# Mutating a nanobody against an RNA-binding protein

The target is an RNA-binding protein, or possibly one domain of it: MELVIKDRLYIPALLPKEGNFRQFNTKKEILRKIEITSEERECVGLKENQETKRIEWDTEKEVPLLIEFTSEEMNYLKQSFEKISDEQLPDDMWTVVEKIYNAIQDGKTE

The starting nanobody, numbered sequentially rather than by an antibody scheme: DVQLQASGGGSVQAGGSLRLSCVASQNLDDSQIVGWYRQVPGSQRERVALIFNGLIDDAGSVEGRFTISRDNAKNSIYLQMNNLKPEDSAVYYCRALYDDPYWGQGTQVTVSS

A model of the two together, with the target as the first chain:
């Protein structure tokens, strides 16, 4: 699947803070895979505006991350999103959830 | 359990300002989705502003008049409301998503014309 920087900022906020040791390790690997590297930060000029406290970057310079999650990682993401499915969140966050859900369904049909 | 204590509501004339505060009983970090919602009687709770991982999501209805911030060292979330209008009158609820959702008890904001 392809993730943009906005997706990679949203996903950590959608994951549980607690879990057993296996869930902790799965979460840690997901976070490692989606981490915005120092090179990427420099390329897109990722920074916090000190007056507005908003994170800013040049979306025209970003390159989507082509990523594969394992079946265990996809299962963890699915379970994490189900826990928050009743929350009133912005449509942009649900768009990220939908993107990942669609990738799960495509994997099952293959 | 997480407890959220909201404060700072009150009565103000149109064009005035208020600052809402919310103190959490457990540590906050940048990855948590936190923010403010509001509710007029008979309506669903409306998102006002959320902050997570340096991203801020403001409702269009507030037209940039409100500024959300957080101070993780104080376990606190703030909403600075400027140029208040009578349509901003509502009960304002802070919210934090740790693993389960938690709501503050609400604080009433009343804006007179």
């Amino acid at each position: 699947m392809e993730l943009v920087i906005k997706d990679r900022l949203y996903i950590p906020a959608l994951l549980p803070k607690e879990g057993n040791f296996r869930q902790f390790n799965t979460k840690k690997e997901i976070l490692r895979k989606i981490e915005i590297t120092s090179e990427e930060r420099e390329c897109v000029g990722l920074k916090e505006n000190q007056e507005t406290k908003r994170i800013e970057w040049d979306t025209e310079k970003e390159v989507p991350l082509l990523i594969e999650f394992t079946s265990e990682e996809m299962n963890y993401l699915k379970q994490s999103f189900e826990k928050i499915s009743d929350e009133q969140l912005p449509d942009d966050m649900w768009t990220v959830v939908e993107k990942i859900y669609n990738a799960i369904q495509d994997g099952k049909t293959e | 359990d997480v407890q959220l204590q909201a404060s700072g509501g009150g009565s103000v004339q149109a064009g005035g300002s208020l600052r809402l505060s919310c103190v959490a009983s457990q540590n906050l970090d940048d990855s948590q989705i936190v923010g403010w919602y509001r509710q007029v009687p008979g309506s669903q709770r409306e998102r006002v502003a959320l902050i997570f991982n340096g991203l801020i999501d403001d409702a269009g209805s507030v037209e940039g008049r409100f500024t959300i911030s957080r101070d993780n060292a104080k376990n606190s979330i703030y909403l600075q409301m400027n140029n208040l209008k009578p349509e901003d009158s509502a009960v304002y609820y802070c919210r934090a998503l740790y693993d389960d959702p938690y709501w503050g008890q609400g604080t009433q904001v009343t804006v007179s014309s």

All structures and outcomes here are computed predictions, not laboratory measurements.

## Step 1: F52L

With F52L in CDR2, computed binding goes down sharply. The binder's F52 rests against Y10, A13 and M93, all in target helices. Leucine is still hydrophobic, but it may be too small to replace a flat ring across this patch. The mutant cannot be placed reliably on the target, so its contacts are unknown, and the starting design remains the parent sequence.

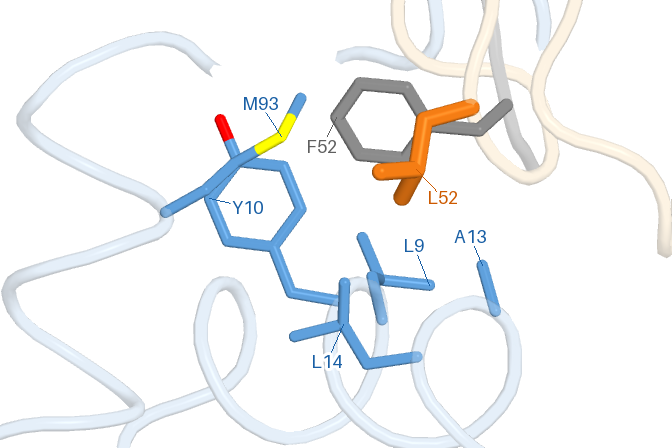
F52L beside target Y10, A13 and M93, with the old side chain in gray, the new one in orange and target residues in blue. Only one of the repeated predictions is pictured each time, with dashes for its possible hydrogen bonds; only those that persist from model to model count as bonds in the text.

## Step 2: D57L

D57L, also in CDR2, is predicted to be damaging. The binder's aspartate touches target P90, and leucine keeps that contact while reaching target Y10 and M93 too. However, binder I33 loses M93, which suggests that leucine intrudes on a surface its neighbors already cover. The mutation is dropped.

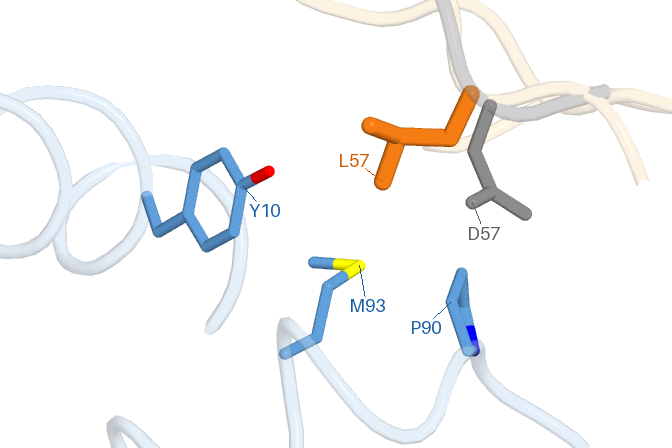
D57L with target Y10, P90 and M93.

## Step 3: F52R

The predicted effect of F52R is strongly negative, and no dependable model of the complex emerges. Arginine would bring a flexible, charged side chain to the largely nonpolar patch of target Y10, A13 and M93. Burying a charge without a partner is generally costly, which may contribute here. F52 stays.

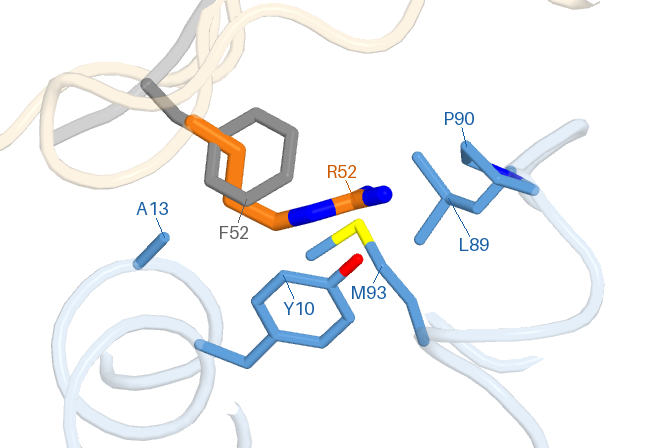
F52R, laid onto the earlier design's pose, near target Y10, A13 and M93.

## Step 4: L50F

Predicted affinity falls steeply with L50F. In the parent sequence, this CDR2 leucine lies against P90 in a target loop. The mutant's position on the target is uncertain, so it is only an inference that the larger, stiffer ring fits poorly there. Leucine is retained.

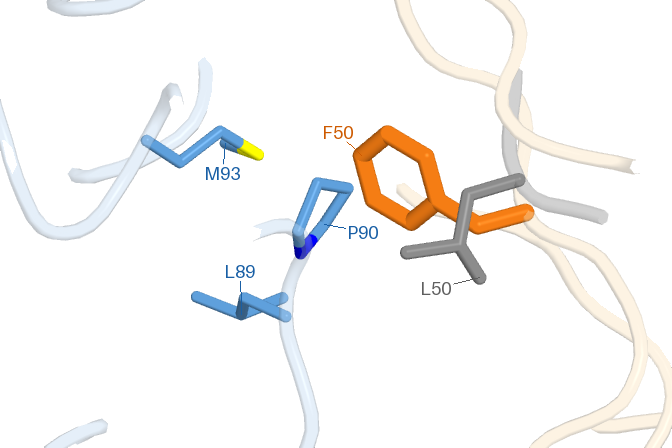
L50F near target L89, P90 and M93.

## Step 5: P101G

P101G in CDR3 is predicted to be tolerated, with essentially no change. Proline touches target E87, whereas glycine makes no lasting contact. Elsewhere, binder L55 picks up target I55, binder Y37 stops leaning on target Q88, and binder D99 is no longer close to the like charge of target E18. Either the proline contributes little or these shifts offset its loss. The parent sequence is unchanged.

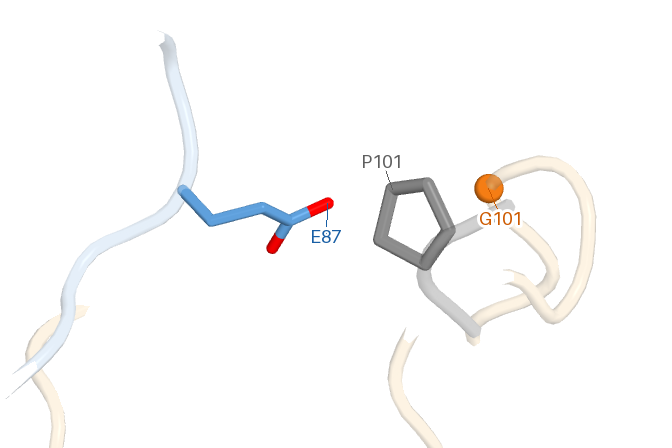
P101G with target E87.

## Step 6: L55V

Computed binding goes up with L55V in CDR2. The binder's leucine touches target L9, Y10 and W57, and the shorter valine keeps L9 and Y10 only. Binder S31 gains contact with target P12, while binder Y37 no longer rests on target Q88. A compact side chain branched close to the backbone may let the loop settle more comfortably against the helix. This mutant becomes the parent sequence.

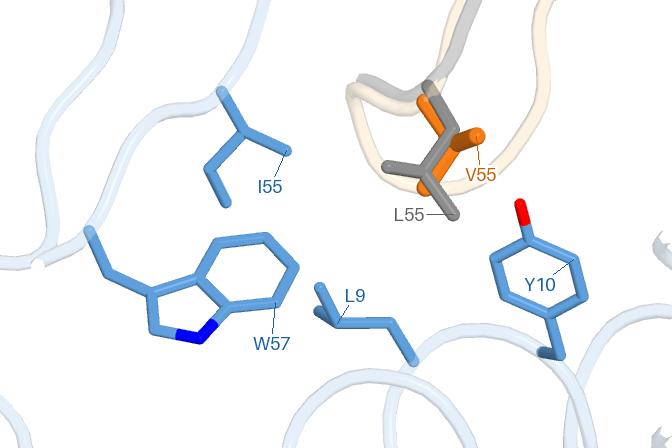
L55V among target L9, Y10, I55 and W57.

## Step 7: Q32W

Q32W in CDR1 is predicted to be severely damaging. Glutamine lies along K17 in a target loop, but tryptophan only grazes it. Binder D99 loses its side-by-side contact with K17 and its hydrogen bond to the target E18 backbone, and binder S31 leaves target P12.

New contacts form, from binder Y98 to target K17 and E18 and from binder R95 to the target Q88 backbone, but they evidently do not compensate. The bulky ring seems to disturb how CDR1 and CDR3 share this loop, and Q32 is kept.

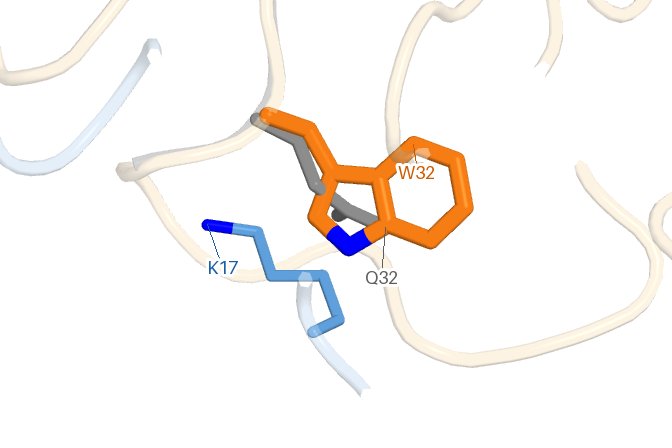
Q32W beside target K17.

## Step 8: V55I/D58Y

Predicted affinity rises with the CDR2 pair V55I/D58Y. The binder's new isoleucine keeps target Y10 and trades target L9 for target I55, on a strand. Tyrosine at binder position 58 rests against target R54, replacing the aspartate's salt bridge. Framework residue E63 now forms a salt bridge with R54 instead, and binder P101 loses its hold on target E87.

The target arginine thus gains an aromatic neighbor and still has an acidic partner. That may help, but neither mutation is tested alone, so the credit belongs to the pair. Both enter the parent sequence.

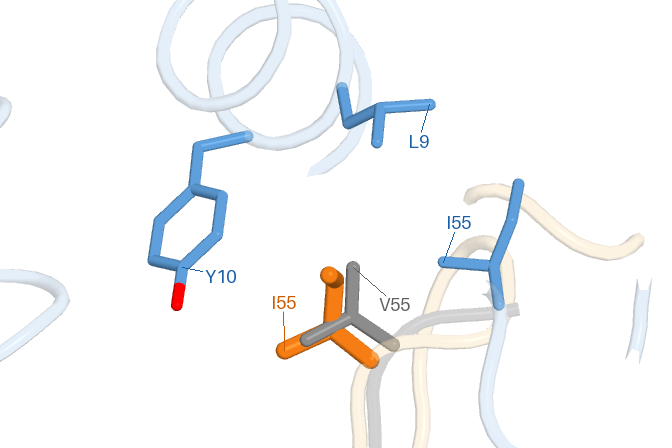
V55I with target L9, Y10 and I55.

## Step 9: I55F

For I55F, the predicted effect is negative. Phenylalanine keeps the contacts with target Y10 and I55 and adds target L9 and W57, but framework Y37 loses its hydrogen bond to the target Q88 backbone. Like the original leucine, the ring reaches W57 and fares worse than a more compact residue. Extra reach here may shift the binder unfavorably, and isoleucine stays.

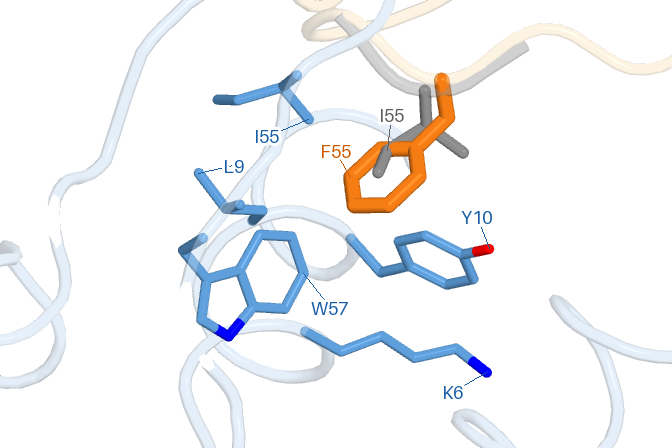
I55F among target L9, Y10, I55 and W57.

## Step 10: I56S

I56S in CDR2 sends computed binding far down. Isoleucine lies against K53 and R54 on the target strand, and its backbone hydrogen-bonds to R54. Serine still touches R54 but loses both K53 and the hydrogen bond. Lysine and arginine have long nonpolar stems, and isoleucine probably covers these while holding its own backbone extended. The mutation is discarded.

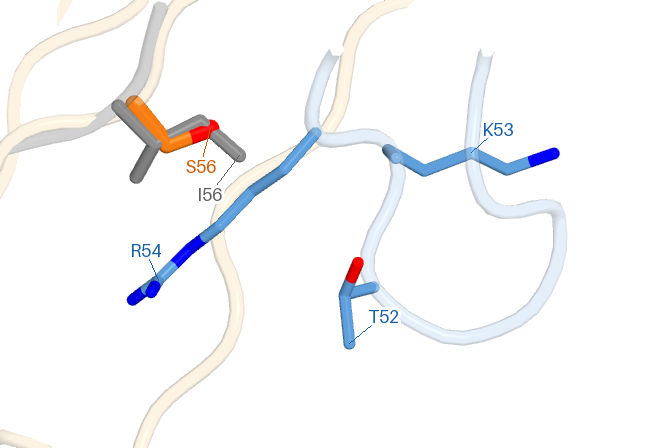
I56S with target T52, K53 and R54.

## Step 11: D57M/P101Y

Together, D57M in CDR2 and P101Y in CDR3 are predicted to be highly damaging. Methionine extends from target P90 to Y10 and M93, as leucine does in step 2. Tyrosine finds no stable partner, where proline only brushed target E87.

Binder S31, I33 and Y37 lose contacts with target P12, L89 and Q88 respectively, while binder R45 gains a hydrogen bond to Q88 and binder Y98 engages target L14. Crowding by methionine is plausible, but the two effects cannot be separated. Neither mutation is kept.

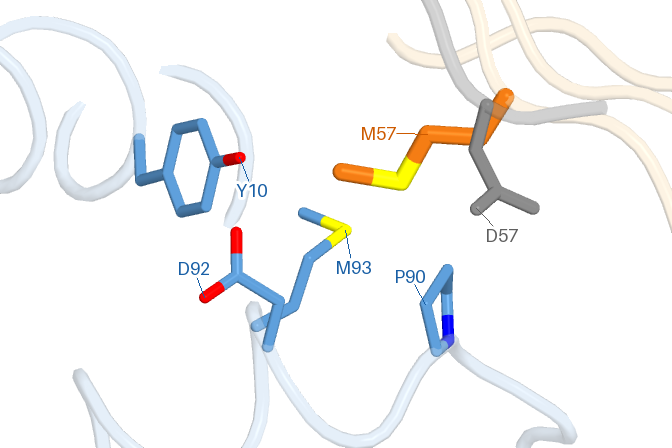
D57M near target Y10, P90 and M93.

## Step 12: F52N

Predicted affinity falls with F52N. Asparagine touches target Y10 and M93 and hydrogen-bonds to the Y10 backbone, but it does not reach A13. Binder N53 and P101 gain contacts with target L9 and E87. Meanwhile, binder S31 leaves target P12, binder Q32 leaves target K17, and binder I56 loses its hydrogen bond to target R54. The new hydrogen bond may soften the loss of the ring without making up for it, and F52 remains.

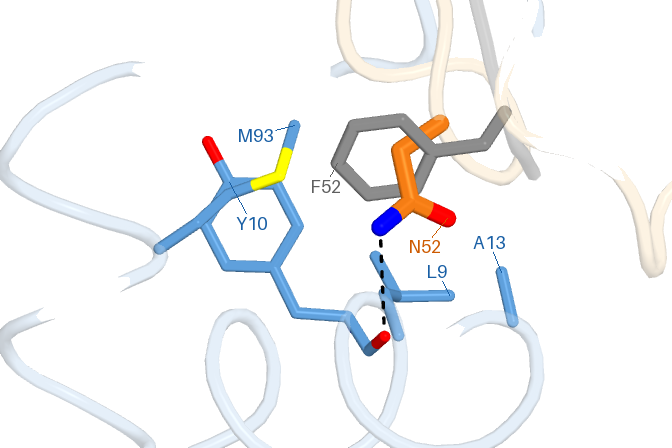
F52N with target L9, Y10, A13 and M93.

## Step 13: G54H

The predicted effect of G54H in CDR2 is negative. Histidine preserves the glycine's backbone-to-backbone hydrogen bond with target I55, yet its side chain adds no contact, and nearby binder I56 loses its hydrogen bond to target R54. Glycine may permit a backbone shape that lets both bonds form. The parent sequence keeps it.

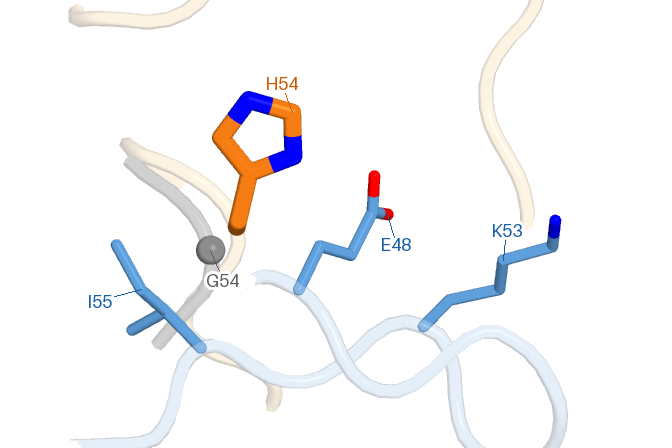
G54H near target E48, K53 and I55.

## Step 14: L50F/I55G

Computed binding goes down a long way with L50F/I55G, both in CDR2. Phenylalanine touches target L89 as well as P90. Glycine gives up target I55 and scarcely meets Y10, and binder S31 now bonds to target K17 through its backbone. Removing the side chain at position 55 probably leaves a gap, but L50F alone is already very costly in step 4, so the glycine's share is unknown. The pair is dropped.

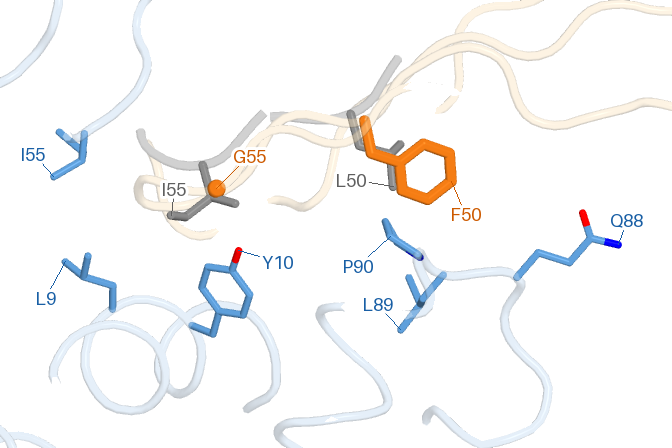
L50F/I55G with target Y10, I55, L89 and P90.

## Step 15: F52M

With F52M, predicted affinity falls sharply. Methionine keeps target Y10 and M93 but touches P90 in place of A13. In CDR1, S31 and Q32 slip off target P12 and K17, although the S31 backbone gains a hydrogen bond to K17. Since methionine and leucine both cost more than polar asparagine does, hydrophobicity alone cannot explain this site. The ring's shape probably matters, and phenylalanine stays.

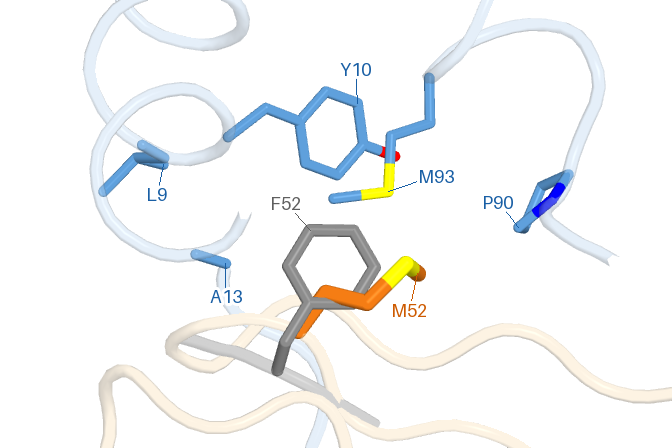
F52M among target Y10, A13, P90 and M93.

## Step 16: Q32D

Q32D in CDR1 is predicted to be damaging. Aspartate stays against target K17 and adds a salt bridge to it. However, binder S31 loses its hydrogen bond to that lysine, binder I33 loses target L89, and binder I56 loses its bond to target R54. Binder Y98 gains contacts with target L14 and L15. An exposed salt bridge is often worth little, apparently too little here to pay for the rearrangement. Glutamine is retained.

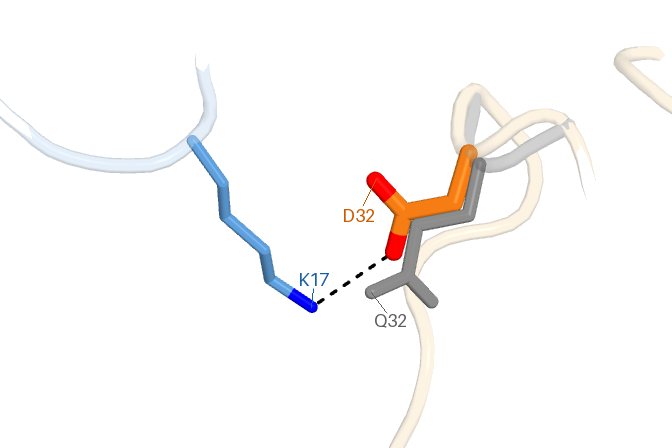
Q32D beside target K17.

## Step 17: D29P/F52L

The predicted effect of D29P/F52L, in CDR1 and CDR2, is strongly negative. The binder's D29 has only a marginal contact with target K17, and proline has no persistent one. Leucine touches target A13 but misses Y10 and M93. Binder S31 loses target P12 and K17, and binder I33 loses target L89, while binder L97 and Y98 engage target L14. The result resembles F52L alone in step 1 and says little about the proline. Neither is carried forward.

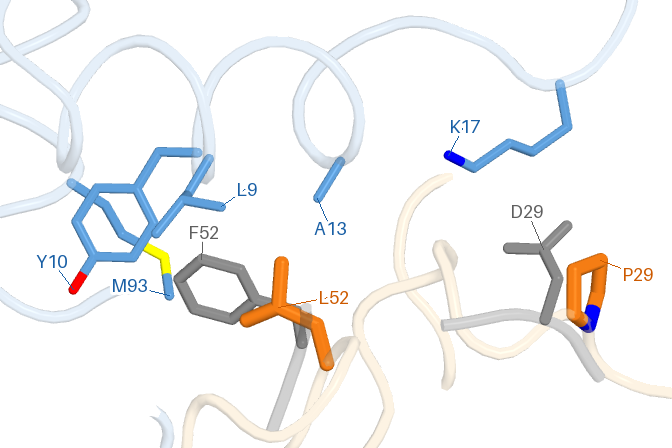
D29P/F52L with target Y10, A13, K17 and M93.

## Step 18: L50T

L50T in CDR2 makes computed binding go down steeply, and the complex cannot be modeled with confidence. Threonine is shorter and more polar than leucine and may cover target P90 poorly. With phenylalanine also faring badly, this site seems to need a close match in size and shape. L50 stays.

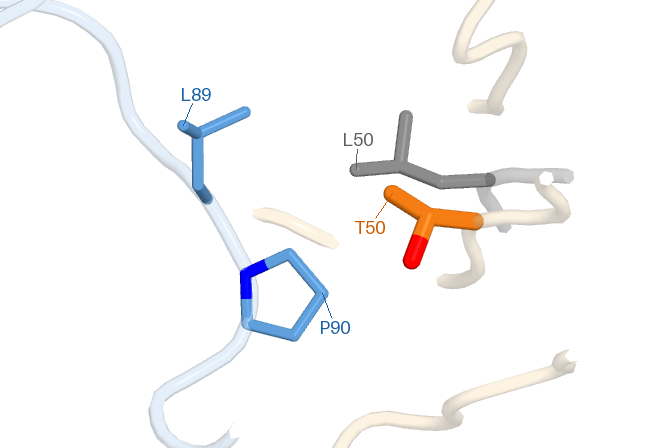
L50T near target L89 and P90.

## Step 19: D57Y

D57Y in CDR2 is predicted to be advantageous. Like aspartate, tyrosine touches only target P90, and the hydrogen bond to the target Q88 backbone passes from framework Y37 to framework R47. Aromatic rings often stack well against proline, and this one does so without extending to target Y10 and M93 as leucine and methionine do. That difference may explain the gain. The mutant becomes the parent sequence.

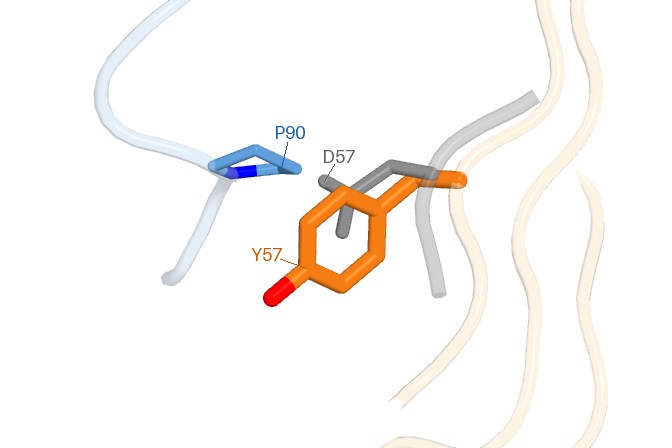
D57Y with target P90.

## The resulting design

The best design overall comes from step 19 and differs from the start by L55I/D57Y/D58Y. Its predicted affinity is far higher than the starting design's, and its interface is modeled with confidence.

Final sequence: DVQLQASGGGSVQAGGSLRLSCVASQNLDDSQIVGWYRQVPGSQRERVALIFNGIIYYAGSVEGRFTISRDNAKNSIYLQMNNLKPEDSAVYYCRALYDDPYWGQGTQVTVSS

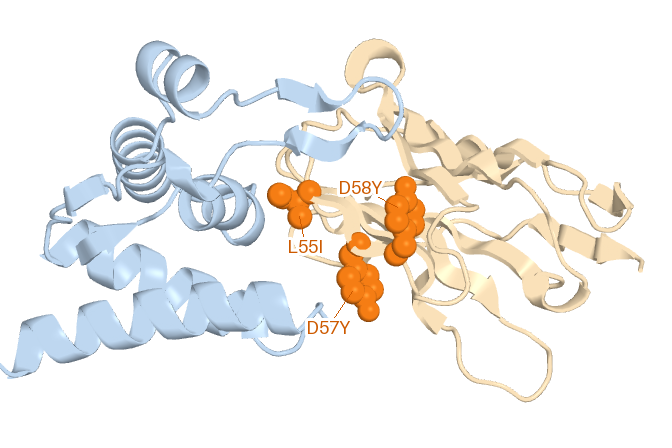
The whole final complex, with the target in pale blue, the binder in pale orange and the side chains that differ from the start as orange spheres.

## What this target wants from a binder

The predictions favor a closely fitted CDR2. They call for phenylalanine at binder position 52 over target Y10, A13 and M93, and for leucine at 50 and tyrosine at 57 against target P90. Position 55 suits a compact, branched hydrophobic residue, valine or isoleucine, beside target Y10. Along the target strand, they favor glycine at 54 and isoleucine at 56, which preserve the backbone hydrogen bonds. Tyrosine at 58 is supported only together with V55I, and it has no steady target contact in the final model, where binder E63 pairs with target R54.

Outside CDR2, glutamine is preferred at binder position 32, next to target K17, while 101 tolerates glycine. Binder I33, R47, N53, R95, L97 and D99 also carry contacts, including the salt bridge from R95 to target E87, but their preferences are untested.

The predictions argue against replacing F52, resizing L50, shrinking I56, or placing a ring at 55, leucine at 57, or tryptophan or aspartate at 32. Added contacts or a new salt bridge do not guarantee a computed gain, so each mutation is best judged by what happens across the whole interface.